Single-residue swaps in a minibinder against an A/B barrel protein

The target is a stress-response A/B barrel domain-containing protein from Actinomycetes.

Target sequence: MIDHVIAFKAPDLDADEEKELFAKLAELQHVPGVREFSLGRNFGARSRGFDVCMRITFDTREDLDAYEAHPIHREVVAYNRQVTQEHICFDFESTV

Starting minibinder sequence: MDEELTEEELEEEEREMRRKYEELKREGKLSDYTPVYLYFRGDYVYVFFIEPDGSITYVRARVKER

Here is the predicted structure of the unmutated complex.
Amino acid sequence: MIDHVIAFKAPDLDADEEKELFAKLAELQHVPGVREFSLGRNFGARSRGFDVCMRITFDTREDLDAYEAHPIHREVVAYNRQVTQEHICFDFESTV
Amino acid sequence: MDEELTEEELEEEEREMRRKYEELKREGKLSDYTPVYLYFRGDYVYVFFIEPDGSITYVRARVKER
């Protein structure tokens, strides 16, 4: 199982923009191959200013690659890049 | 300073996360989305989240610039 975790900063969004962003990000859970999907606001104090985090899981690396190539993913990423900043991503094999 | 949290430090963060989560829940401030708790230390990030059964789990990753 592959964990795909993304965190980013969203400091300049008003309430309407934030709702739109989360709705856009939530579309990613419907991409074929996505198993678990978590999206939320950070409430930890030692976060280096990162506001939002997603955790998405896949059975295989091939499923992750197909997800990243999917048109929905491209559209959502393009939107996210326009309205947020400082994106970090980490992929790793999940442990039991 | 070591980049990894010790077992004692992990337990402390887990308690703090639960305390803040319960406070938010009591005040009706939880969002419709899964709450997350990010903790950066050195080159590592710890992502804590609450499972449906109320247990806390985490993943740890090394932060790399690409």

All structures and binding outcomes described here come from prediction, not measurement.

The first mutant carries L38Q, in the binder's first strand. The parent sequence, meaning the best design so far, is initially the starting design, which has no reliable placement on the target and thus no assignable contacts for L38. The mutant is predicted to bind more weakly and is discarded. It also lacks a reliable placement, but the result suggests that a polar amide suits this position less well than a hydrophobic side chain.

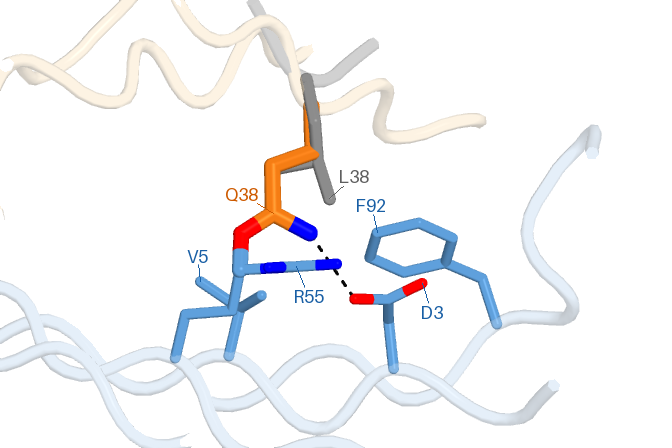
L38Q, with the old binder laid onto the new pose, showing the old side chain in gray, the new one in orange and target D3, V5, R55 and F92 in blue. Each close-up shows one of several predicted models, with close polar atoms joined by dashes; the text follows the consensus of the predictions, so the two can differ.

P35D replaces a first-strand proline, whose contacts are likewise unknown, with an acidic residue. Predicted binding is about the same, and the swap is not kept. The binder's position remains too uncertain for a structural reading.

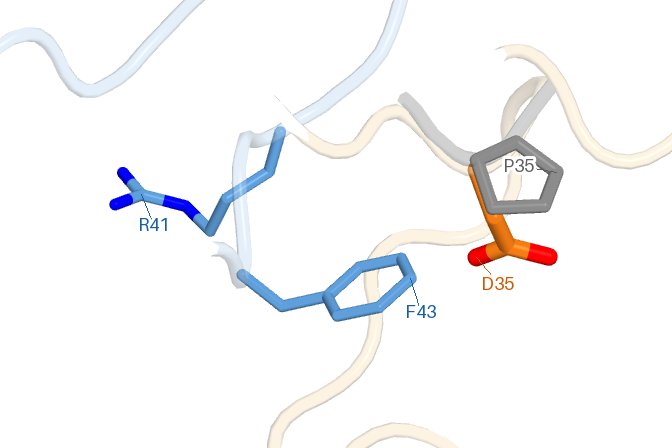
P35D, shown with target R41 and F43.

F49W enlarges an aromatic residue in the second strand, again without known partners. The mutant is predicted to bind about as well as the parent sequence, which is retained. The larger ring does not settle the binder into a defined site.

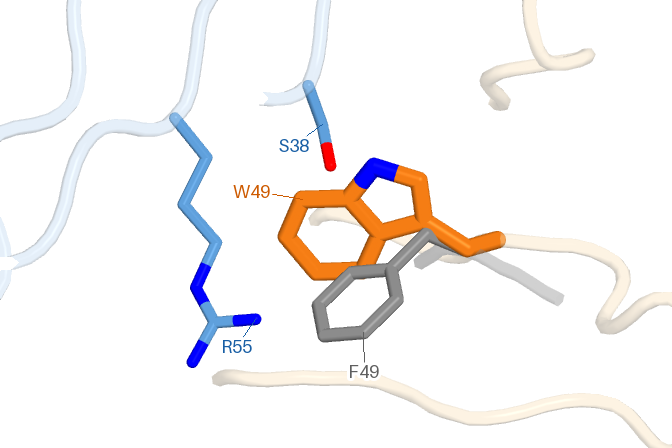
F49W, shown with target S38 and R55.

L38M exchanges the first-strand leucine, still without assignable contacts, for an unbranched hydrophobic residue. This mutant is predicted to bind more tightly and becomes the parent sequence. The complex now has a well-defined arrangement, in which binder M38 lies against target A7, N42, S47 and F50 and makes a backbone hydrogen bond to target N42. Methionine probably fits this partly nonpolar site because it is more flexible than leucine and less polar than glutamine.

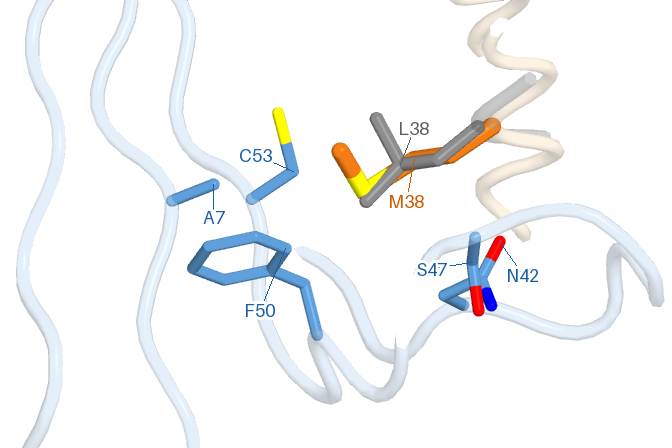
L38M, with target A7, N42, S47, F50 and C53.

V36A shortens a first-strand valine that contacts target G40, R41 and C53 and shares a main-chain hydrogen bond with target F43. Weaker binding is predicted, so valine stays. The mutant can no longer be placed reliably. Alanine could form the same hydrogen bond, which suggests that valine's bulk or its preference for strands helps hold this segment against the target.

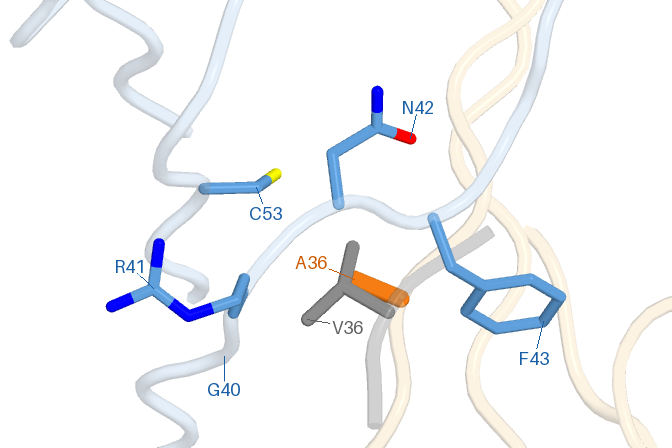
V36A, with target G40, R41, N42, F43 and C53.

R60A removes a third-strand arginine that only grazes target F92. Predicted binding hardly moves, and the parent sequence stands. Alanine has no consistent partner on the target, so the arginine's marginal contact appears dispensable.

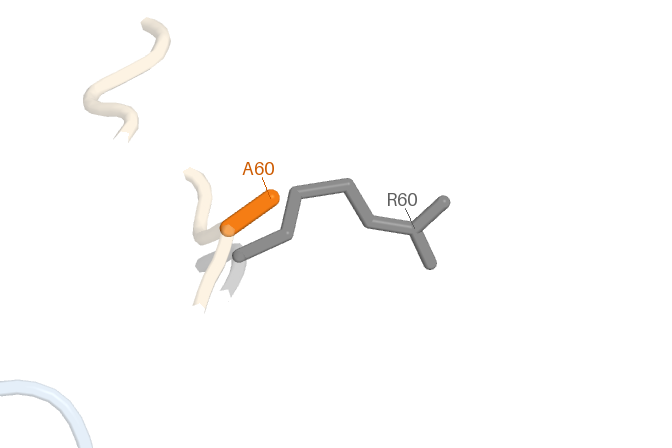
R60A, with no target residue near enough to be drawn.

V36E puts a carboxylate in place of the valine that rests on target G40, R41 and C53. The mutant is predicted to bind far more weakly and is rejected. As with alanine, the defined binding mode disappears. The larger penalty may reflect the cost of burying a charge in addition to losing the valine's fit, despite the nearby positive charge of target R41.

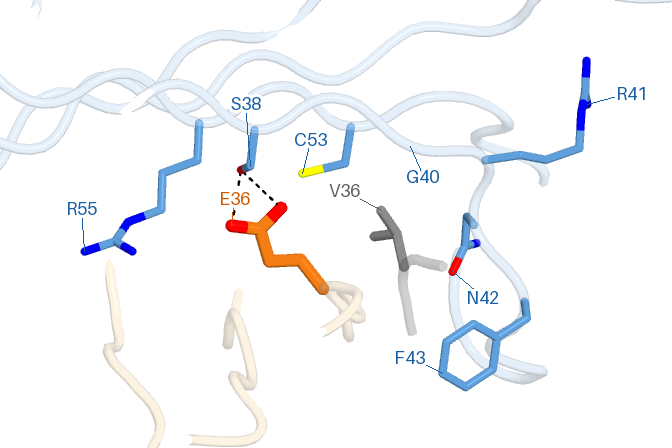
V36E, with target residues including G40, R41, F43, C53 and R55.

E65Y alters a loop residue near the binder's C terminus that forms a salt bridge with target R48. The prediction is essentially unchanged, and glutamate is retained. Tyrosine only brushes the same arginine. The ion pair probably contributes little, as is common where water competes for both charges.

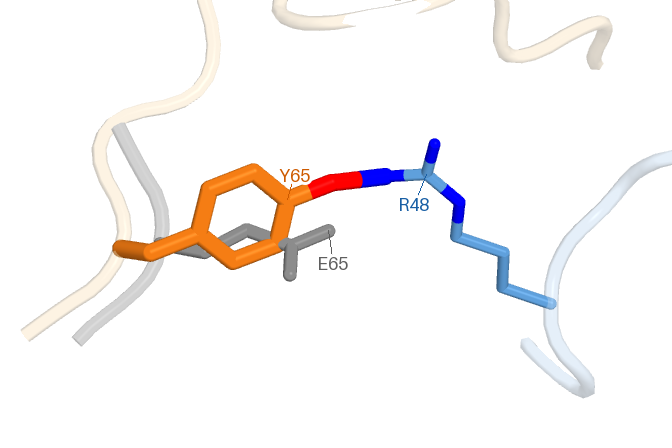
E65Y, shown with target R48.

In the second strand, E51Y replaces a glutamate that hydrogen-bonds to target S38. This mutant is predicted to bind neither more tightly nor more weakly and is set aside. Tyrosine makes hydrogen bonds to both target S38 and R55, so an additional polar contact need not bring a net gain.

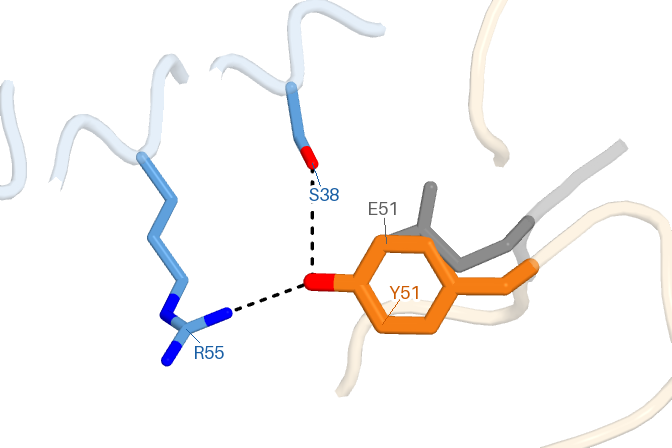
E51Y, shown with target S38 and R55.

F40H changes a first-strand phenylalanine that sits against target S47, R48, F50 and I88 while its backbone pairs with that of target R46. The mutant is predicted to bind more weakly, and the swap is dropped. Its placement on the target becomes uncertain. The smaller, more polar histidine ring is presumably a poorer partner for the hydrophobic surface of target F50 and I88.

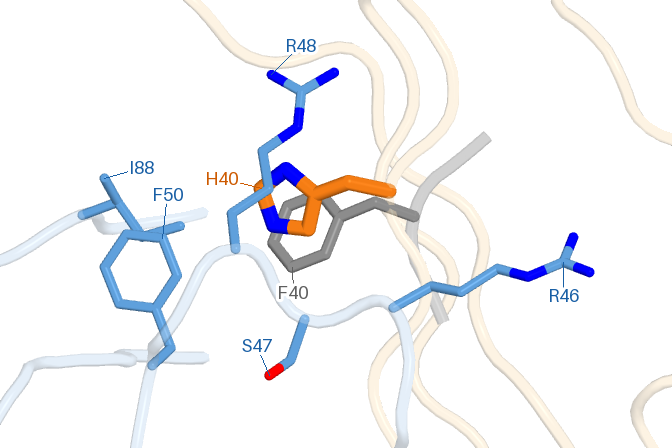
F40H, with target R46, S47, R48, F50 and I88.

A61W introduces a bulky ring at a third-strand alanine that touches target F90 and F92. Binding is predicted to be comparable, leaving the parent sequence as it is. Tryptophan meets the same two phenylalanines, and its extra surface seems to be tolerated without being useful.

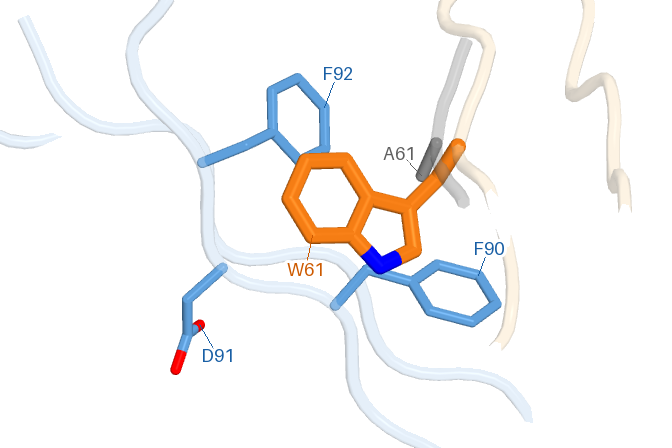
A61W, with target F90, D91 and F92.

P35S puts a small polar residue in place of the first-strand proline, which in the current parent sequence lies against target F43. The mutant is predicted to bind far more tightly, and the swap is carried forward with L38M. Serine touches the same target residue, so the contacts do not explain the gain. One possibility is that removing the proline ring lets the strand adopt a better geometry beside binder V36. P35D also removed the ring, without benefit, but it added a charge and was tested before L38M had given the binder a defined site.

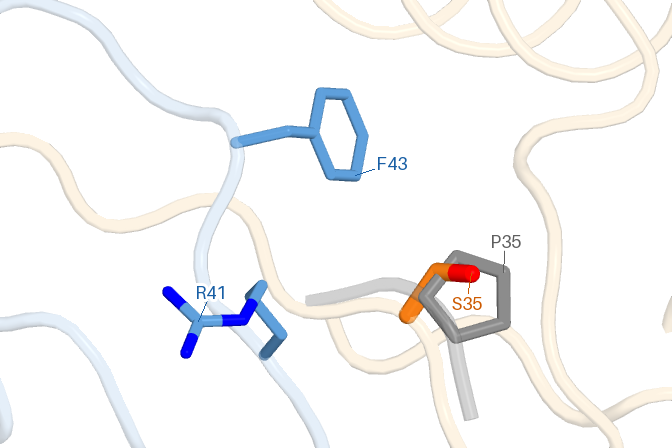
P35S, shown with target R41 and F43.

Y21F removes the hydroxyl from a tyrosine in the binder's helix that leans on target F43. No appreciable change in binding is predicted, and tyrosine stays. Phenylalanine preserves the contact, which therefore seems to come from the ring.

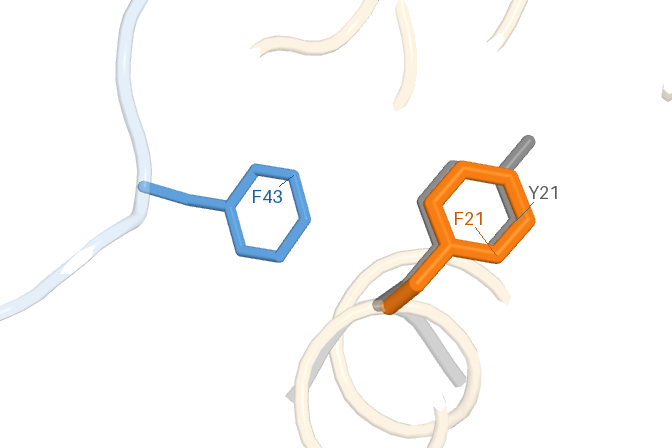
Y21F, shown with target F43.

Y39L replaces a first-strand tyrosine that lies against target R46. Tighter binding is predicted, making P35S/L38M/Y39L the parent sequence. Leucine itself makes only light contact with target R46 and S47, but the interface shifts around it. Binder E13 gains a salt bridge to target R46, binder V36 gains contact with target N42, and binder M38 gives up its packing against target N42 and C53. The smaller side chain may leave the target arginine free to pair with the helix glutamate, although the effects of these shifts cannot be separated.

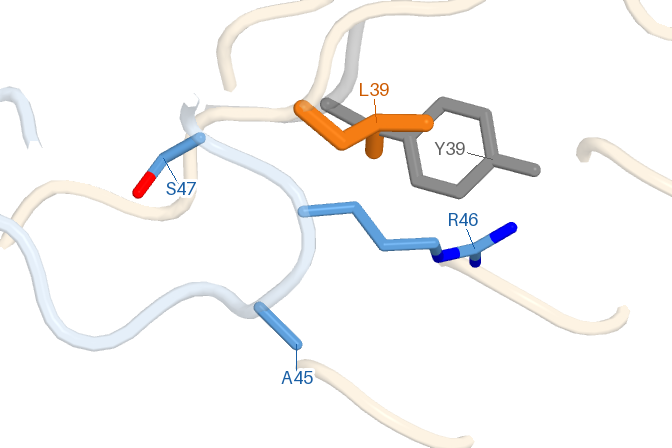
Y39L, with target A45, R46 and S47.

Y21F is tested again in this new background, where the helix tyrosine still contacts target F43. The mutant is predicted to bind much like the parent sequence and is not adopted. The ring keeps its partner, and binder M38 regains contact with target C53, but neither that contact nor the hydroxyl appears to matter much.

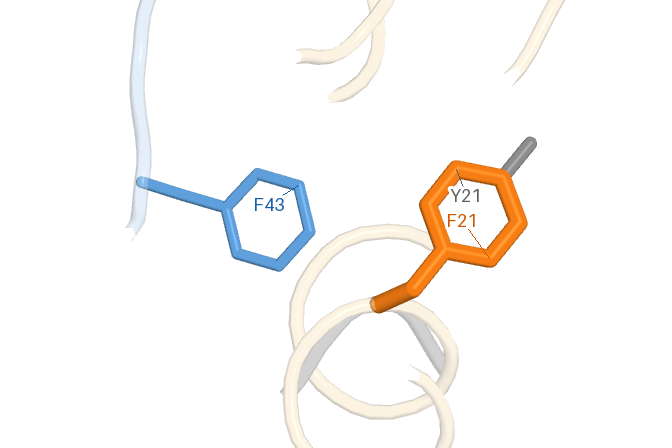
Y21F in the P35S/L38M/Y39L background, with target F43.

V47I adds a carbon to a second-strand valine that just reaches target C53. Predicted binding stays level, so valine is kept. Isoleucine rests more fully against the cysteine, but the added contact is apparently too small to register.

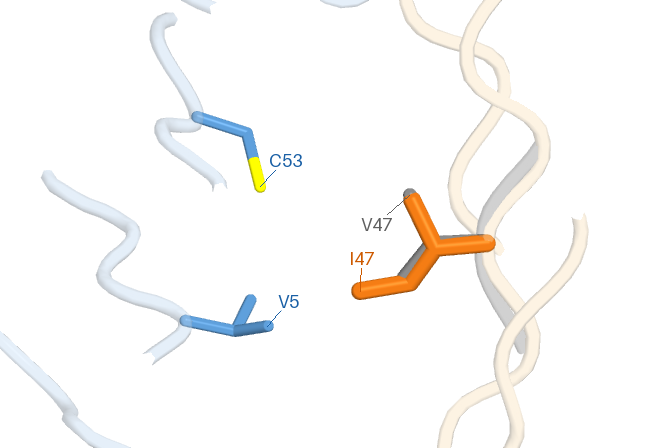
V47I, shown with target V5 and C53.

M38S substitutes a short polar side chain for the methionine lodged against target A7, S47 and F50. This mutant is predicted to bind far more weakly and is discarded. Serine keeps the backbone hydrogen bond to target N42 and adds another hydrogen bond to that residue, but loses the methionine's packing. Taken with the leucine and glutamine results, this points to a site that needs a long, flexible, nonpolar side chain.

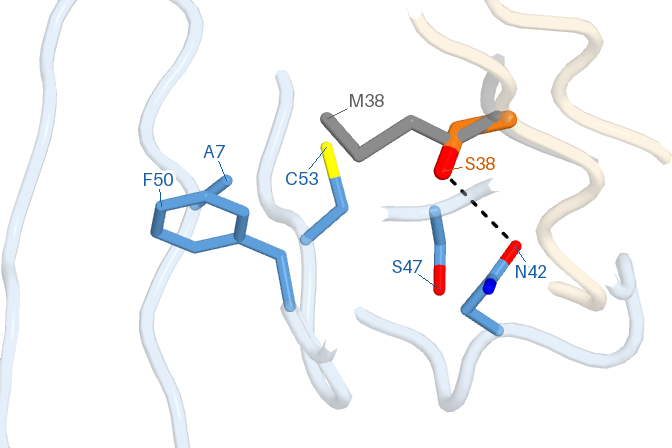
M38S, with target A7, N42, S47, F50 and C53.

Y33D changes a tyrosine, in the loop before the first strand, that contacts target F22 and L39. The prediction is for weaker binding, and the parent sequence is unchanged. Aspartate still touches target F22 but not L39, and the neighboring binder T34 loses its contact with target S38 and its hydrogen bonds to the backbone of target L39. New contacts from binder F49 to target S38 and M54 do not compensate. The aromatic ring likely anchors the loop on a hydrophobic patch and thereby positions its neighbor.

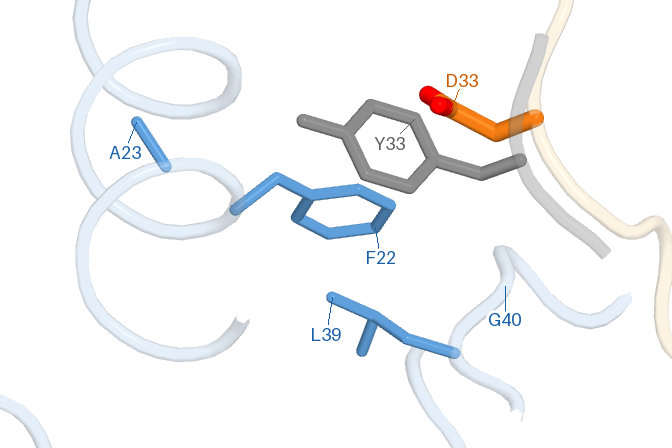
Y33D, with target F22, A23, L39 and G40.

Y37T replaces a first-strand tyrosine that lies over target F43 and G44. Binding is predicted to be far weaker, and tyrosine is retained. Threonine reaches only target F43, and the preceding loop loosens: binder Y33 leaves target L39, while binder T34 loses its contact with target S38 and a hydrogen bond to the backbone of target L39. Backbone hydrogen bonds gained from binder T34 to target R41 and from binder M38 to target S47 do not offset this. Although threonine favors strands, the large ring seems necessary to seat this segment.

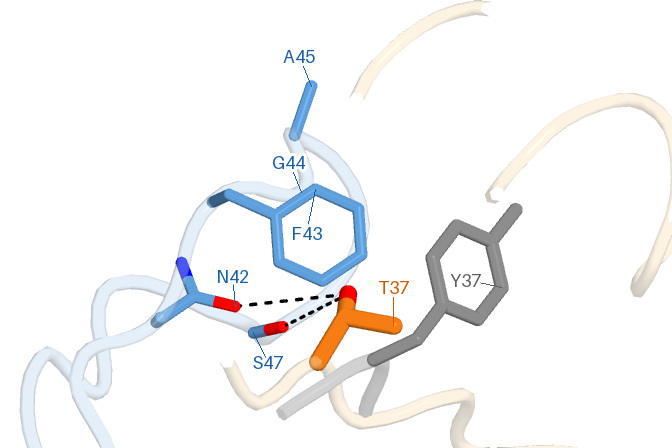
Y37T, with target N42, F43, G44, A45 and S47.

The best design overall is P35S/L38M/Y39L. It is predicted to bind far more tightly than the starting design, and its interface is modelled with confidence.

Final sequence: MDEELTEEELEEEEREMRRKYEELKREGKLSDYTSVYMLFRGDYVYVFFIEPDGSITYVRARVKER

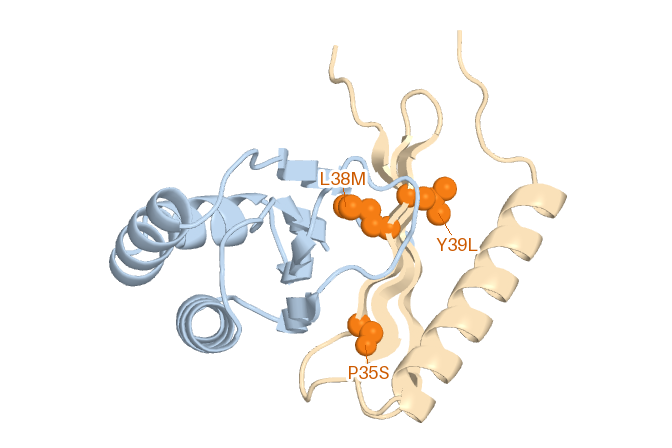
The whole final complex, with the target in pale blue, the binder in pale orange and the side chains changed by P35S/L38M/Y39L as orange spheres.

The predictions favor a binder whose residues 33 to 40 run along target residues 38 to 48, joined by backbone hydrogen bonds and secured by well-fitted hydrophobic side chains. The preferred binder residues are an aromatic at 33 against target F22 and L39, valine at 36 over target G40 and C53, a large ring at 37 on target F43 and G44, methionine at 38 against target A7 and F50, and phenylalanine at 40 against target F50 and I88. Serine is favored over proline at binder position 35, and leucine over tyrosine at 39, possibly for backbone freedom and for access to target R46, respectively. The binder's helix also covers target F43 with M17, K20, Y21 and L24, and either tyrosine or phenylalanine serves at 21.

The models disfavor smaller, more polar or charged replacements at binder positions 33, 36, 37, 38 and 40, even when new hydrogen bonds form. Added bulk at binder positions 47, 51 and 61 and removal of charge at 60 and 65 leave predicted binding about the same, so the fit of the first strand and its preceding loop deserves priority.